Editing a minibinder against a DUF1934 protein

The target is a DUF1934 domain-containing protein from Bacillota: MSDKKGISMRIKVLGQQFDSDNNKIDEIQLITDATIKNENGLFIIDYTESSENANDNVTTRLRVTEKKLIMTKLSMVSSTLEFEVDNKYHSIYSTIYGDFKMIISTMEYNYNLNKDGVGDIYLKYMVNLGDGEPYSNALQISLYE

The starting design is a 91-residue minibinder: MKKYTAQEIVEDLALLYLLYIQYTIPPKAYVKSVVKILEENGIKVSEKFTKDLIKLFKKFLKEHQKDPKKGRKEFKKILKKLVKENEEEVQ

Backbone model:
């Protein structure tokens, strides 16, 4: 019945976008502090994007196994995305202005984390936002001291 | 019937982008969805507005990481100018 505290680390999240010829056309990066727990091969990684107003903070939890990555973002609105090869994940986000439909199709999932959670995770996936055209994307997550 | 301004829609959807989806979806793709929502709310959008909005979202992400309060304030200021220019262009 004990709560294990996570190990403190740095996390780098790099999102990349590609055109139909597989050329990189955009990227965005976040580097911040994270905590990592390893529960029998389930890595639980938490990080927060801080702001001056604590109510605007967003906490992201990654649940990582050999098979898939589950990303949950917690703020005033919460969401969950699943990345698993050969699986389509559906999500709908409703706003007072209209809905976003999101379909994620994961093409590649690789991770190389040691027992402390240090290493890299790589995702290649397609996102469809309901505009009829899917967008090809990569997400690279690096955990380090 | 409720009517929403372009300023209101874009400000709220930019905050949603920042908090929710910024690293999984690029600014260009998200802005195209924002434009679609603007049009569904009866707001005409020029091609120039779309291009300028993509640039603004990219700038916003970088500046918000450095200084969230200043980033949001500058975003609102620049957006107001873009909305006015769009209204004049699509008359």
């Amino acid at each position: 019945m004990s709560d294990k505290k996570g190990i403190s680390m740095r996390i780098k999240v790099l999102g990349q976008q590609f055109d139909s010829d597989n050329n990189k056309i955009d990227e965005i990066q976040l580097i911040t502090d994270a905590t990592i727990k390893n529960e029998n091969g389930l890595f639980i990684i938490d990080y927060t994007e801080s702001s001056e107003n604590a109510n605007d903070n967003v906490t992201t939890r990654l649940r990582v196994t050999e098979k898939k990555l589950i990303m949950t973002k917690l703020s005033m609105v919460s969401s969950t995305l699943e990345f698993e090869v050969d699986n389509k994940y559906h999500s709908i986000y409703s706003t007072i202005y209209g809905d976003f439909k999101m379909i994620i199709s994961t093409m590649e999932y690789n991770y190389n984390l040691n027992k402390d959670g240090v290493g890299d995770i790589y995702l290649k996936y397609m996102v469809n936002l309901g505009d009829g055209e899917p967008y090809s994307n990569a997400l690279q997550i690096s955990l380090y001291e | 019937m409720k009517k929403y301004t372009a300023q209101e829609i874009v400000e709220d959807l930019a905050l949603l982008y920042l908090l929710y989806i910024q690293y999984t979806i690029p600014p260009k793709a998200y802005v195209k969805s924002v434009v679609k929502i603007l049009e569904e709310n009866g707001i005409k959008v020029s091609e120039k507005f779309t291009k300028d909005l993509i640039k603004l979202f990219k700038k916003f992400l970088k500046e918000h990481q450095k200084d969230p309060k200043k980033g949001r304030k500058e975003f609102k200021k620049i957006l107001k100018k873009l909305v006015k220019e769009n209204e004049e262009e699509v008359q």

The site lies mostly on the target's β-strands. The binder's loop between helices 1 and 2 meets target residues including Ile28, Glu49, Met71 and Tyr125, while those helices lie against the target's Tyr97 and Phe100. Nothing here was assayed: every structure and every effect on binding is a model's prediction. Each candidate is made from the best design so far and compared with it.

Say we engineer L13N and Q65L into the binder. Its Leu13 rests against target Tyr97 and Phe100, and its Gln65 hydrogen-bonds to the backbone of target Gln29. Gain, loss, or no real change? A predicted loss. Asn13 only grazes the two rings, and Leu65 has no lasting contact. Losing either the hydrophobic packing or the hydrogen bond could be responsible.

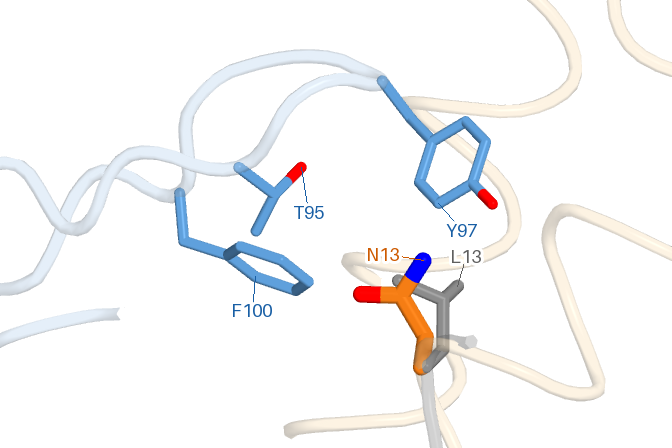
L13N beside target Thr95, Tyr97 and Phe100, with the old side chain gray, the new one orange and target residues blue. Only one of the repeated predictions is pictured each time, with dashes for its possible hydrogen bonds; the text goes by what most predictions agree on, which may be fewer bonds.

Binder Tyr20, in the loop, touches target Val77. Does Y20V enhance binding? No, predicted binding is essentially unaltered, and the edit is set aside. Val20 touches target Tyr93 instead, perhaps trading one modest contact for another.

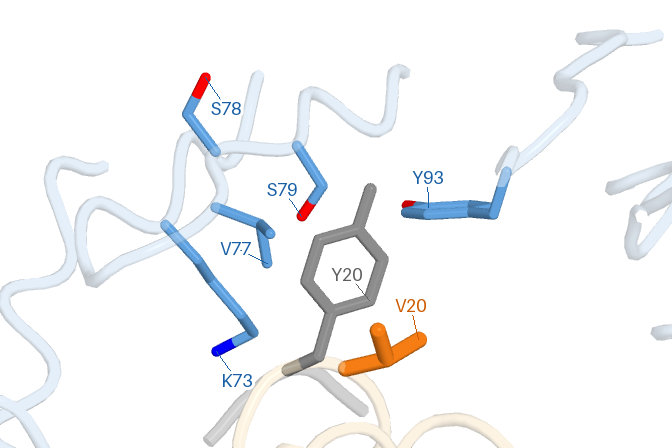
Y20V with target Lys73, Val77, Ser79 and Tyr93.

Now take Y20H with K28H, where binder Tyr20 touches target Val77 and binder Lys28 has no regular partner. Gain, loss, or wash? A computed wash, so neither is kept. His20 contacts target Lys73 and Val77 and hydrogen-bonds to Ser75, while His28 brushes target Tyr135. Losses elsewhere, including binder Gln22's hydrogen bond to target Glu49, may offset these additions.

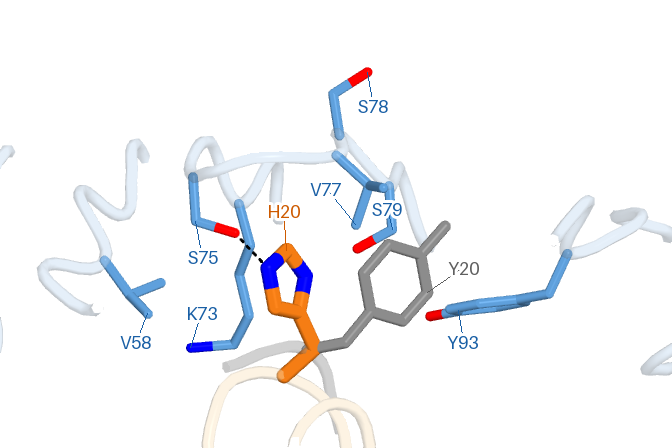
Y20H with target Lys73, Ser75, Val77 and Tyr93.

Binder Thr24 sits against target Met71 and Leu81, with a backbone hydrogen bond to Tyr125. What's the verdict on T24V? Favourable: predicted binding improves, and the edit is carried forward. Val24 keeps those contacts and adds packing against target Phe83 and Tyr125. Valine is about threonine's size but has a methyl in place of the hydroxyl, which probably suits this hydrophobic pocket.

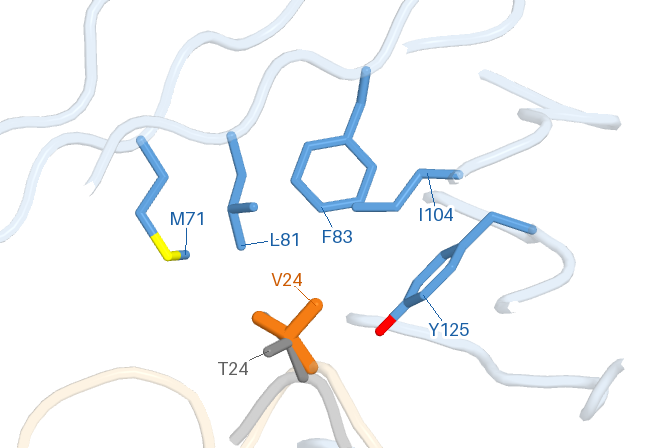
T24V among target Met71, Leu81, Phe83 and Tyr125.

Binder Asp12 touches and hydrogen-bonds to target Tyr97, and binder Ile37 lies against Tyr97 and Phe100. Should D12E with I37V be prioritized? No, predicted binding falls. Glu12 still touches the tyrosine but loses the hydrogen bond, and Val37 meets both rings with one carbon fewer. Either could loosen the hold on this aromatic patch.

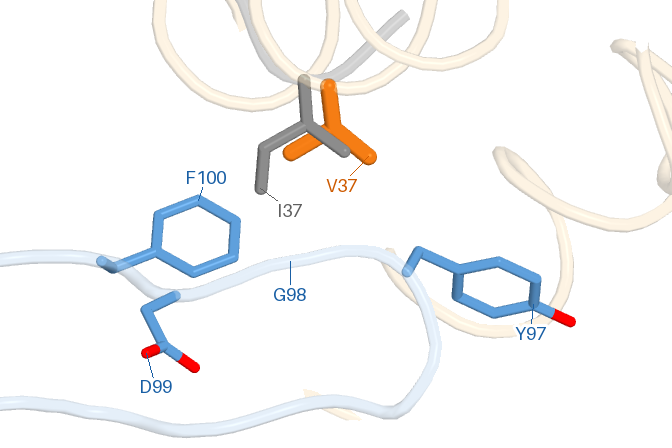
I37V beside target Tyr97 and Phe100.

Suppose we introduce P26E and K32R. Binder Pro26 nestles against target Gln17, Tyr135 and Asn137, and binder Lys32 hydrogen-bonds to Tyr135. Gain, loss, or no real change? The model predicts a loss. Arg32 preserves the hydrogen bond, but Glu26 retains only Gln17. Losing proline's packing and rigidity is the likelier cause, though the edits are not tested apart.

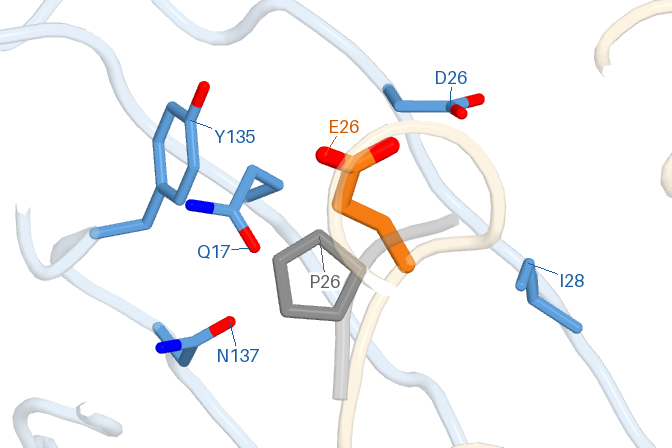
P26E with target Gln17, Tyr135 and Asn137.

Binder Leu19 touches target Val58. In the current model, binder Tyr20 spreads across target Val58, Lys73, Ser75, Val77 and Tyr93 and hydrogen-bonds to Val77's backbone. Do L19N and Y20G enhance binding? Yes, they are predicted to, and both are kept. The new residues make only glancing contact, but binder Leu16 and Ile21 now reach target Tyr93. Glycine's small size and flexibility may let the loop settle differently, although Asn19 could share the credit.

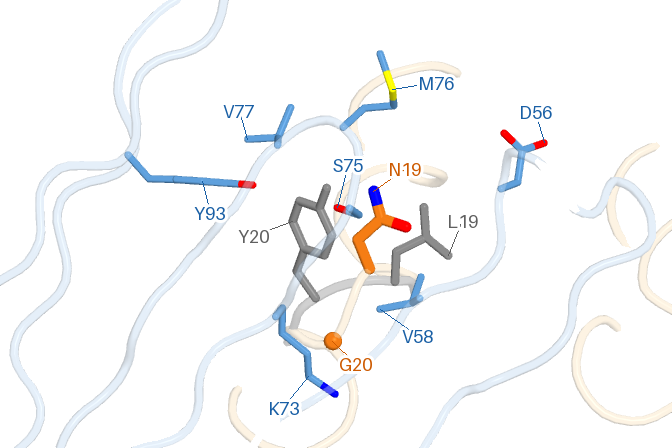
L19N and Y20G near target Val58, Lys73, Ser75, Val77 and Tyr93.

Binder Ile9 leans on target Tyr97, and binder Arg72, in helix 4, skims target Glu52. A quick check on I9F with R72H: gain, loss, or wash? A modelled loss. Phe9 contacts target Thr95 and Tyr97, and His72 lies against Glu52, but binder Asp12 and Leu13 both lose Tyr97. The bulky ring may displace its neighbours, though the histidine cannot be excluded as a cause.

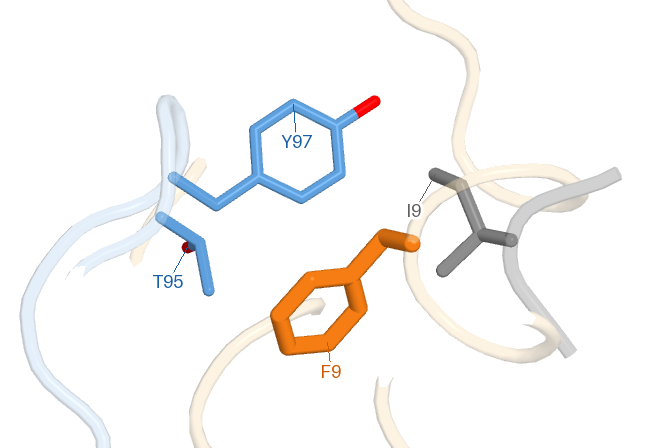
I9F beside target Thr95 and Tyr97.

Binder Ser33 faces target Phe100, and binder Gln65 hydrogen-bonds to the backbone of target Gln29. What's the verdict on S33D with Q65N? Very unfavourable, with much weaker predicted binding. Asp33 lies against target Phe100 and Leu129, where burying a charge is probably costly. The shorter Asn65 loses its hydrogen bond, as does binder Tyr23 with target Glu49, so the damage may have several sources.

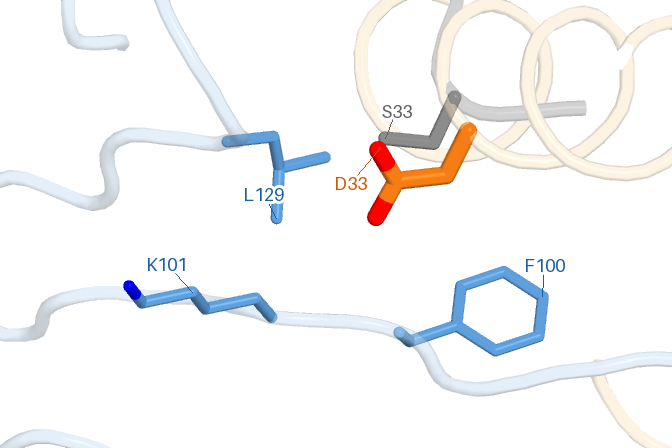
S33D against target Phe100 and Leu129.

Binder Tyr23 sits among target Val13, Ile28, Leu30 and Glu49 and hydrogen-bonds to that glutamate. Is Y23W worth prioritizing? No, predicted binding falls sharply. Trp23 keeps all these partners and adds contact with target Gln29 and a backbone hydrogen bond to Tyr125, so the contacts do not explain the drop. The larger ring may simply fit with strain.

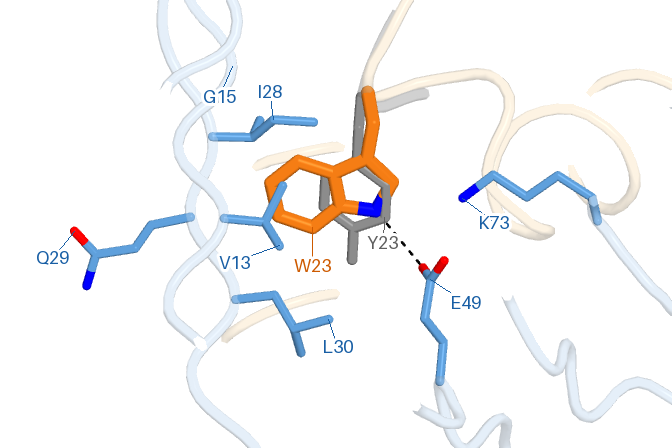
Y23W among target Val13, Ile28, Gln29, Leu30 and Glu49.

Say we make S33A, where binder Ser33 in helix 2 touches target Phe100. Gain, loss, or no real change? A predicted gain, which is carried forward. Ala33 contacts target Phe100 and Leu129. Aspartate reached both too, so the advantage probably lies in offering a small nonpolar group to a nonpolar surface. Alanine also favours a helix.

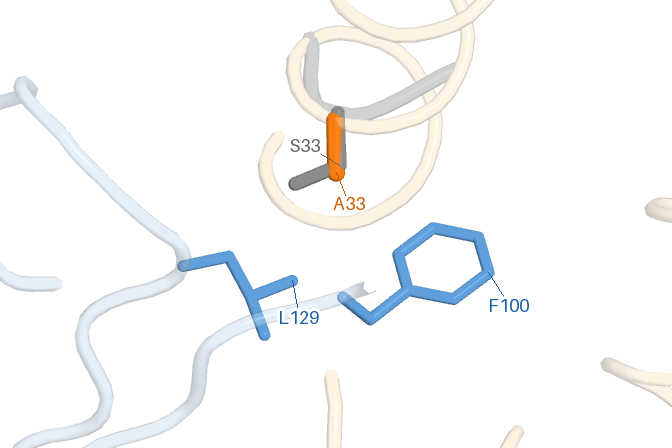
S33A against target Phe100 and Leu129.

Binder Gly20 just grazes target Lys73. Does G20E enhance binding? No, it reduces predicted binding. Glu20 hydrogen-bonds to target Ser75 and Ser79 and touches Tyr93, so lost contacts are not the explanation. The new bonds may fail to repay the cost of shedding water and giving up glycine's backbone freedom.

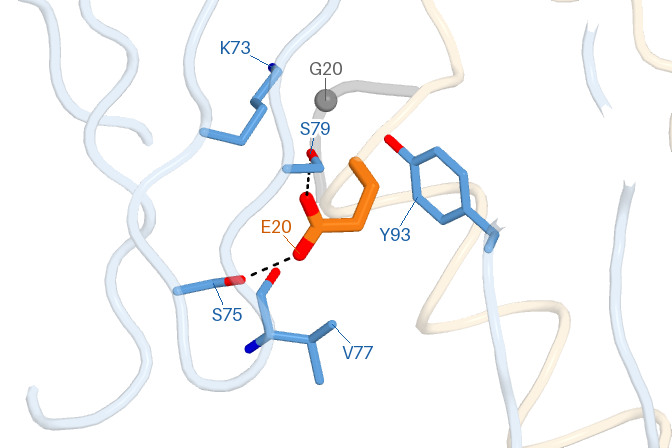
G20E with target Lys73, Ser75, Ser79 and Tyr93.

Binder Asn41 hydrogen-bonds to the backbone of target Tyr97. Is N41F a gain, a loss, or a wash? A predicted wash, and the asparagine stays. Phe41 lies against Tyr97, and this packing apparently compensates for the hydrogen bond it cannot form.

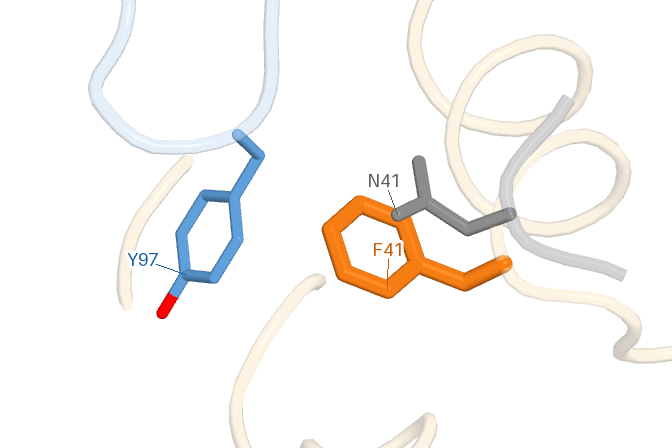
N41F beside target Tyr97.

What's the verdict on G20Q, replacing the binder glycine that brushes target Lys73? Unfavourable, with weaker computed binding. Gln20 hydrogen-bonds to target Ser79 and touches Tyr93, but binder Tyr23 loses packing against target Val13 and Glu49. Since neutral glutamine also does worse than glycine, charge alone is unlikely to explain glutamate's result.

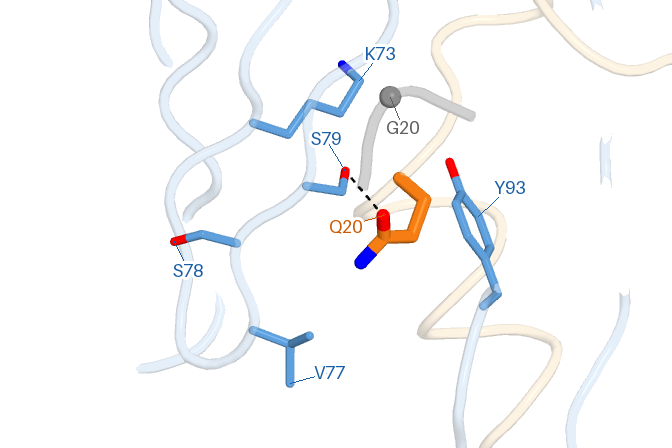
G20Q near target Lys73, Ser79 and Tyr93, with the old binder laid onto the new pose.

In helix 2, binder Lys28 rests on target Tyr135 and binder Tyr30 on target Phe100. Should K28L with Y30D be a priority? No, predicted binding falls steeply. Leu28 still meets Tyr135, but Asp30 has no consistent contact, and binder Ile25 loses target Leu129. Replacing an aromatic ring with a short acid beside a hydrophobic patch is the likelier cause, though it is not isolated.

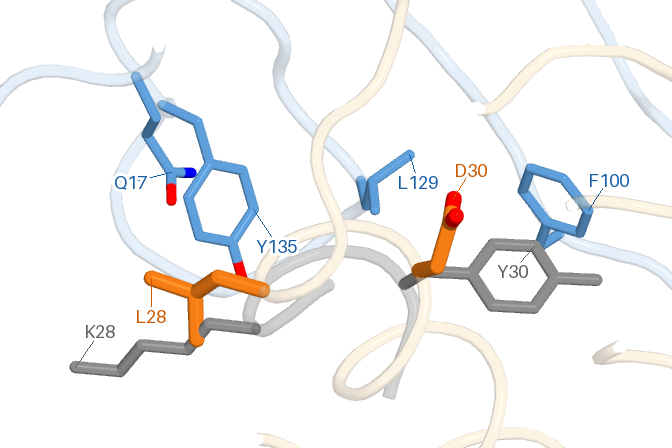
K28L and Y30D with target Phe100, Leu129 and Tyr135.

Suppose we engineer in L18V and Y23H. Binder Leu18 skims target Glu49, while binder Tyr23 hydrogen-bonds to it and contacts Val13, Ile28, Gln29 and Leu30. Gain, loss, or no real change? A computed loss. Val18 behaves much like leucine, but His23 loses target Gln29 and Glu49. Histidine is probably too short to reach the glutamate, although the valine may also contribute.

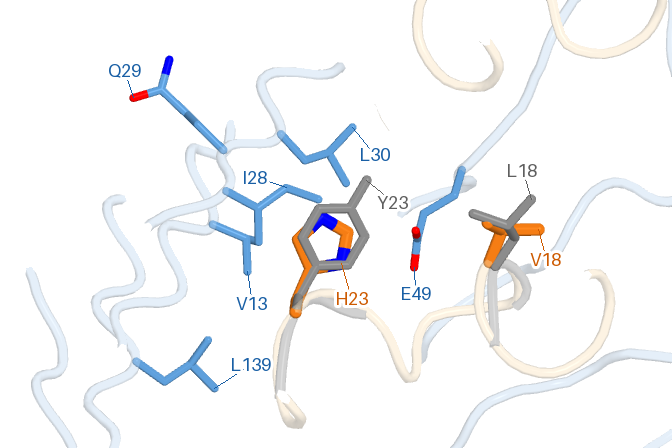
L18V and Y23H with target Val13, Ile28, Leu30 and Glu49.

Binder Leu16, in helix 1, touches target Val77. Does L16M enhance binding? No, modelled binding is about the same, and leucine stays. Met16 touches target Thr95 instead, which looks like an even exchange of contacts.

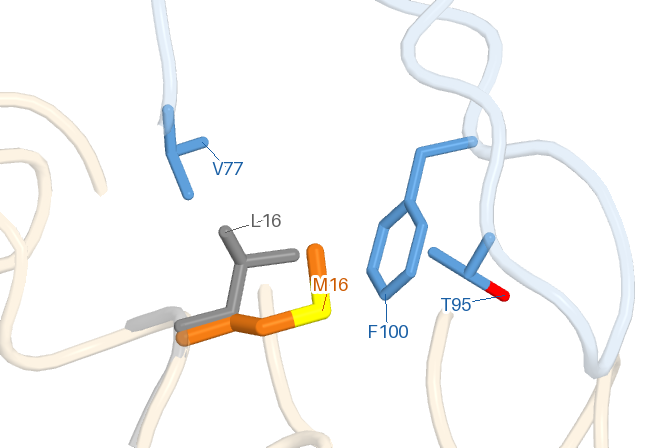
L16M near target Val77, Thr95 and Phe100.

Binder Asn19 lies against target Val58, and binder Pro27, at the start of helix 2, has no stable partner. N19K with P27T: gain, loss, or wash? A predicted gain, and both are kept. Lys19 still touches Val58, while Thr27 hydrogen-bonds to target Gln17 through both side chain and backbone. Binder Val24 also gains a backbone hydrogen bond to target Asn137. Threonine supplies a hydroxyl and a backbone NH that proline lacks, a plausible reason, though Lys19 may help too.

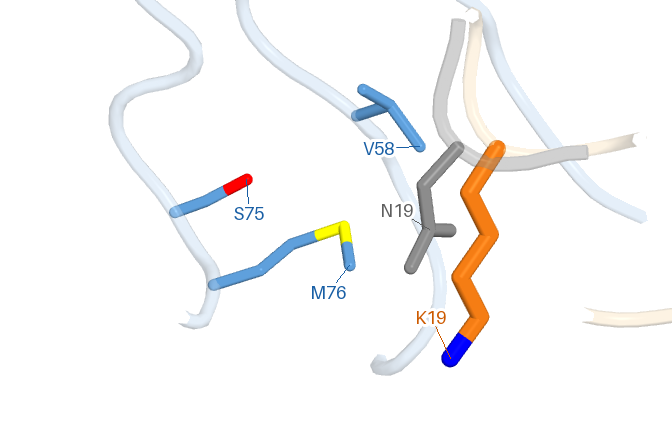
N19K near target Val58, Ser75 and Met76.

Binder Gly20 lightly touches target Lys73, and binder Gln22 rests against target Ile28. What's the verdict on G20Q with Q22K? Unfavourable: predicted binding weakens. Gln20 hydrogen-bonds to target Ser75, Ser79 and the Val77 backbone, and Lys22 forms a salt bridge with target Glu49. However, binder Val24 and Thr27 lose their backbone hydrogen bonds to target Asn137 and Gln17, suggesting a shifted loop. G20Q already fared worse alone, so Lys22's own effect is unclear.

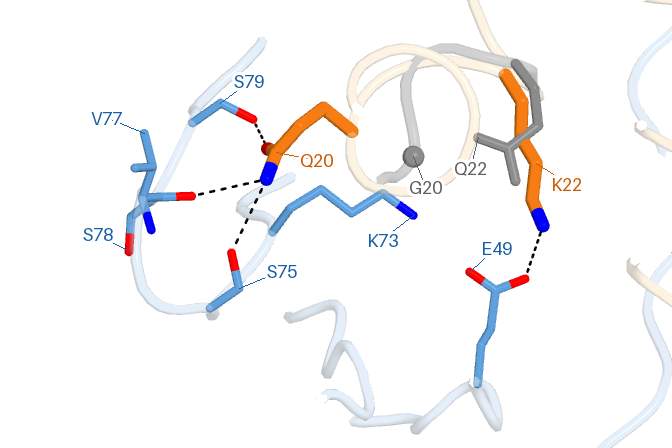
G20Q and Q22K with target Glu49, Lys73, Ser75, Val77 and Ser79, the old binder laid onto the new pose.

The best design overall carries L19K, Y20G, T24V, P27T and S33A. It is predicted to bind far better than the start, with a confidently modelled interface: MKKYTAQEIVEDLALLYLKGIQYVIPTKAYVKAVVKILEENGIKVSEKFTKDLIKLFKKFLKEHQKDPKKGRKEFKKILKKLVKENEEEVQ

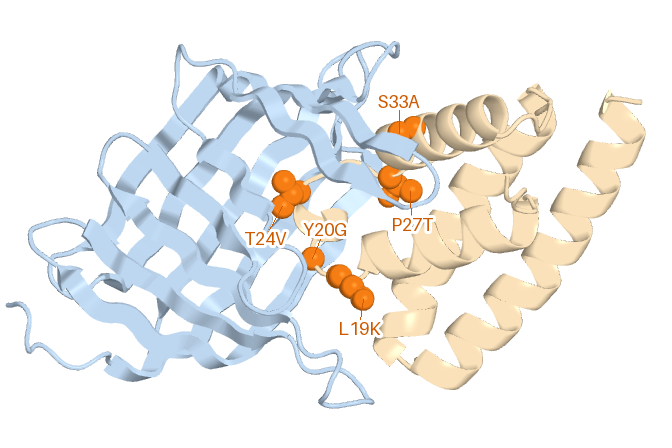
The final complex, with the target pale blue, the binder pale orange and side chains that differ from the start as orange spheres.

So what does this target want? In the binder's loop, the predictions favour tyrosine at 23, lying among target Val13, Ile28 and Leu30 and hydrogen-bonding to Glu49, and valine at 24, by target Met71 and Tyr125. Both preferences rest on single edits. Paired edits suggest proline at binder 26, against target Tyr135 and Asn137, and a hydrogen-bonding residue such as threonine at 27, facing target Gln17. Glycine is preferred at binder 20.

Around target Tyr97, Phe100 and Leu129, the predictions favour nonpolar packing, most clearly alanine at binder 33. Less direct evidence supports keeping the binder's Ile9, Leu13, Tyr30 and Ile37, along with the hydrogen bonds from Asp12 to target Tyr97 and from Gln65 to the backbone of target Gln29. Binder positions 16 and 41 tolerate the substitutions tried.

The predictions argue against tryptophan at binder 23, against glutamate or glutamine in place of Gly20 and, more tentatively, against acids or small polar residues facing target Phe100. They also warn against judging an edit by its new contacts alone, since several candidates add hydrogen bonds and still lose predicted binding.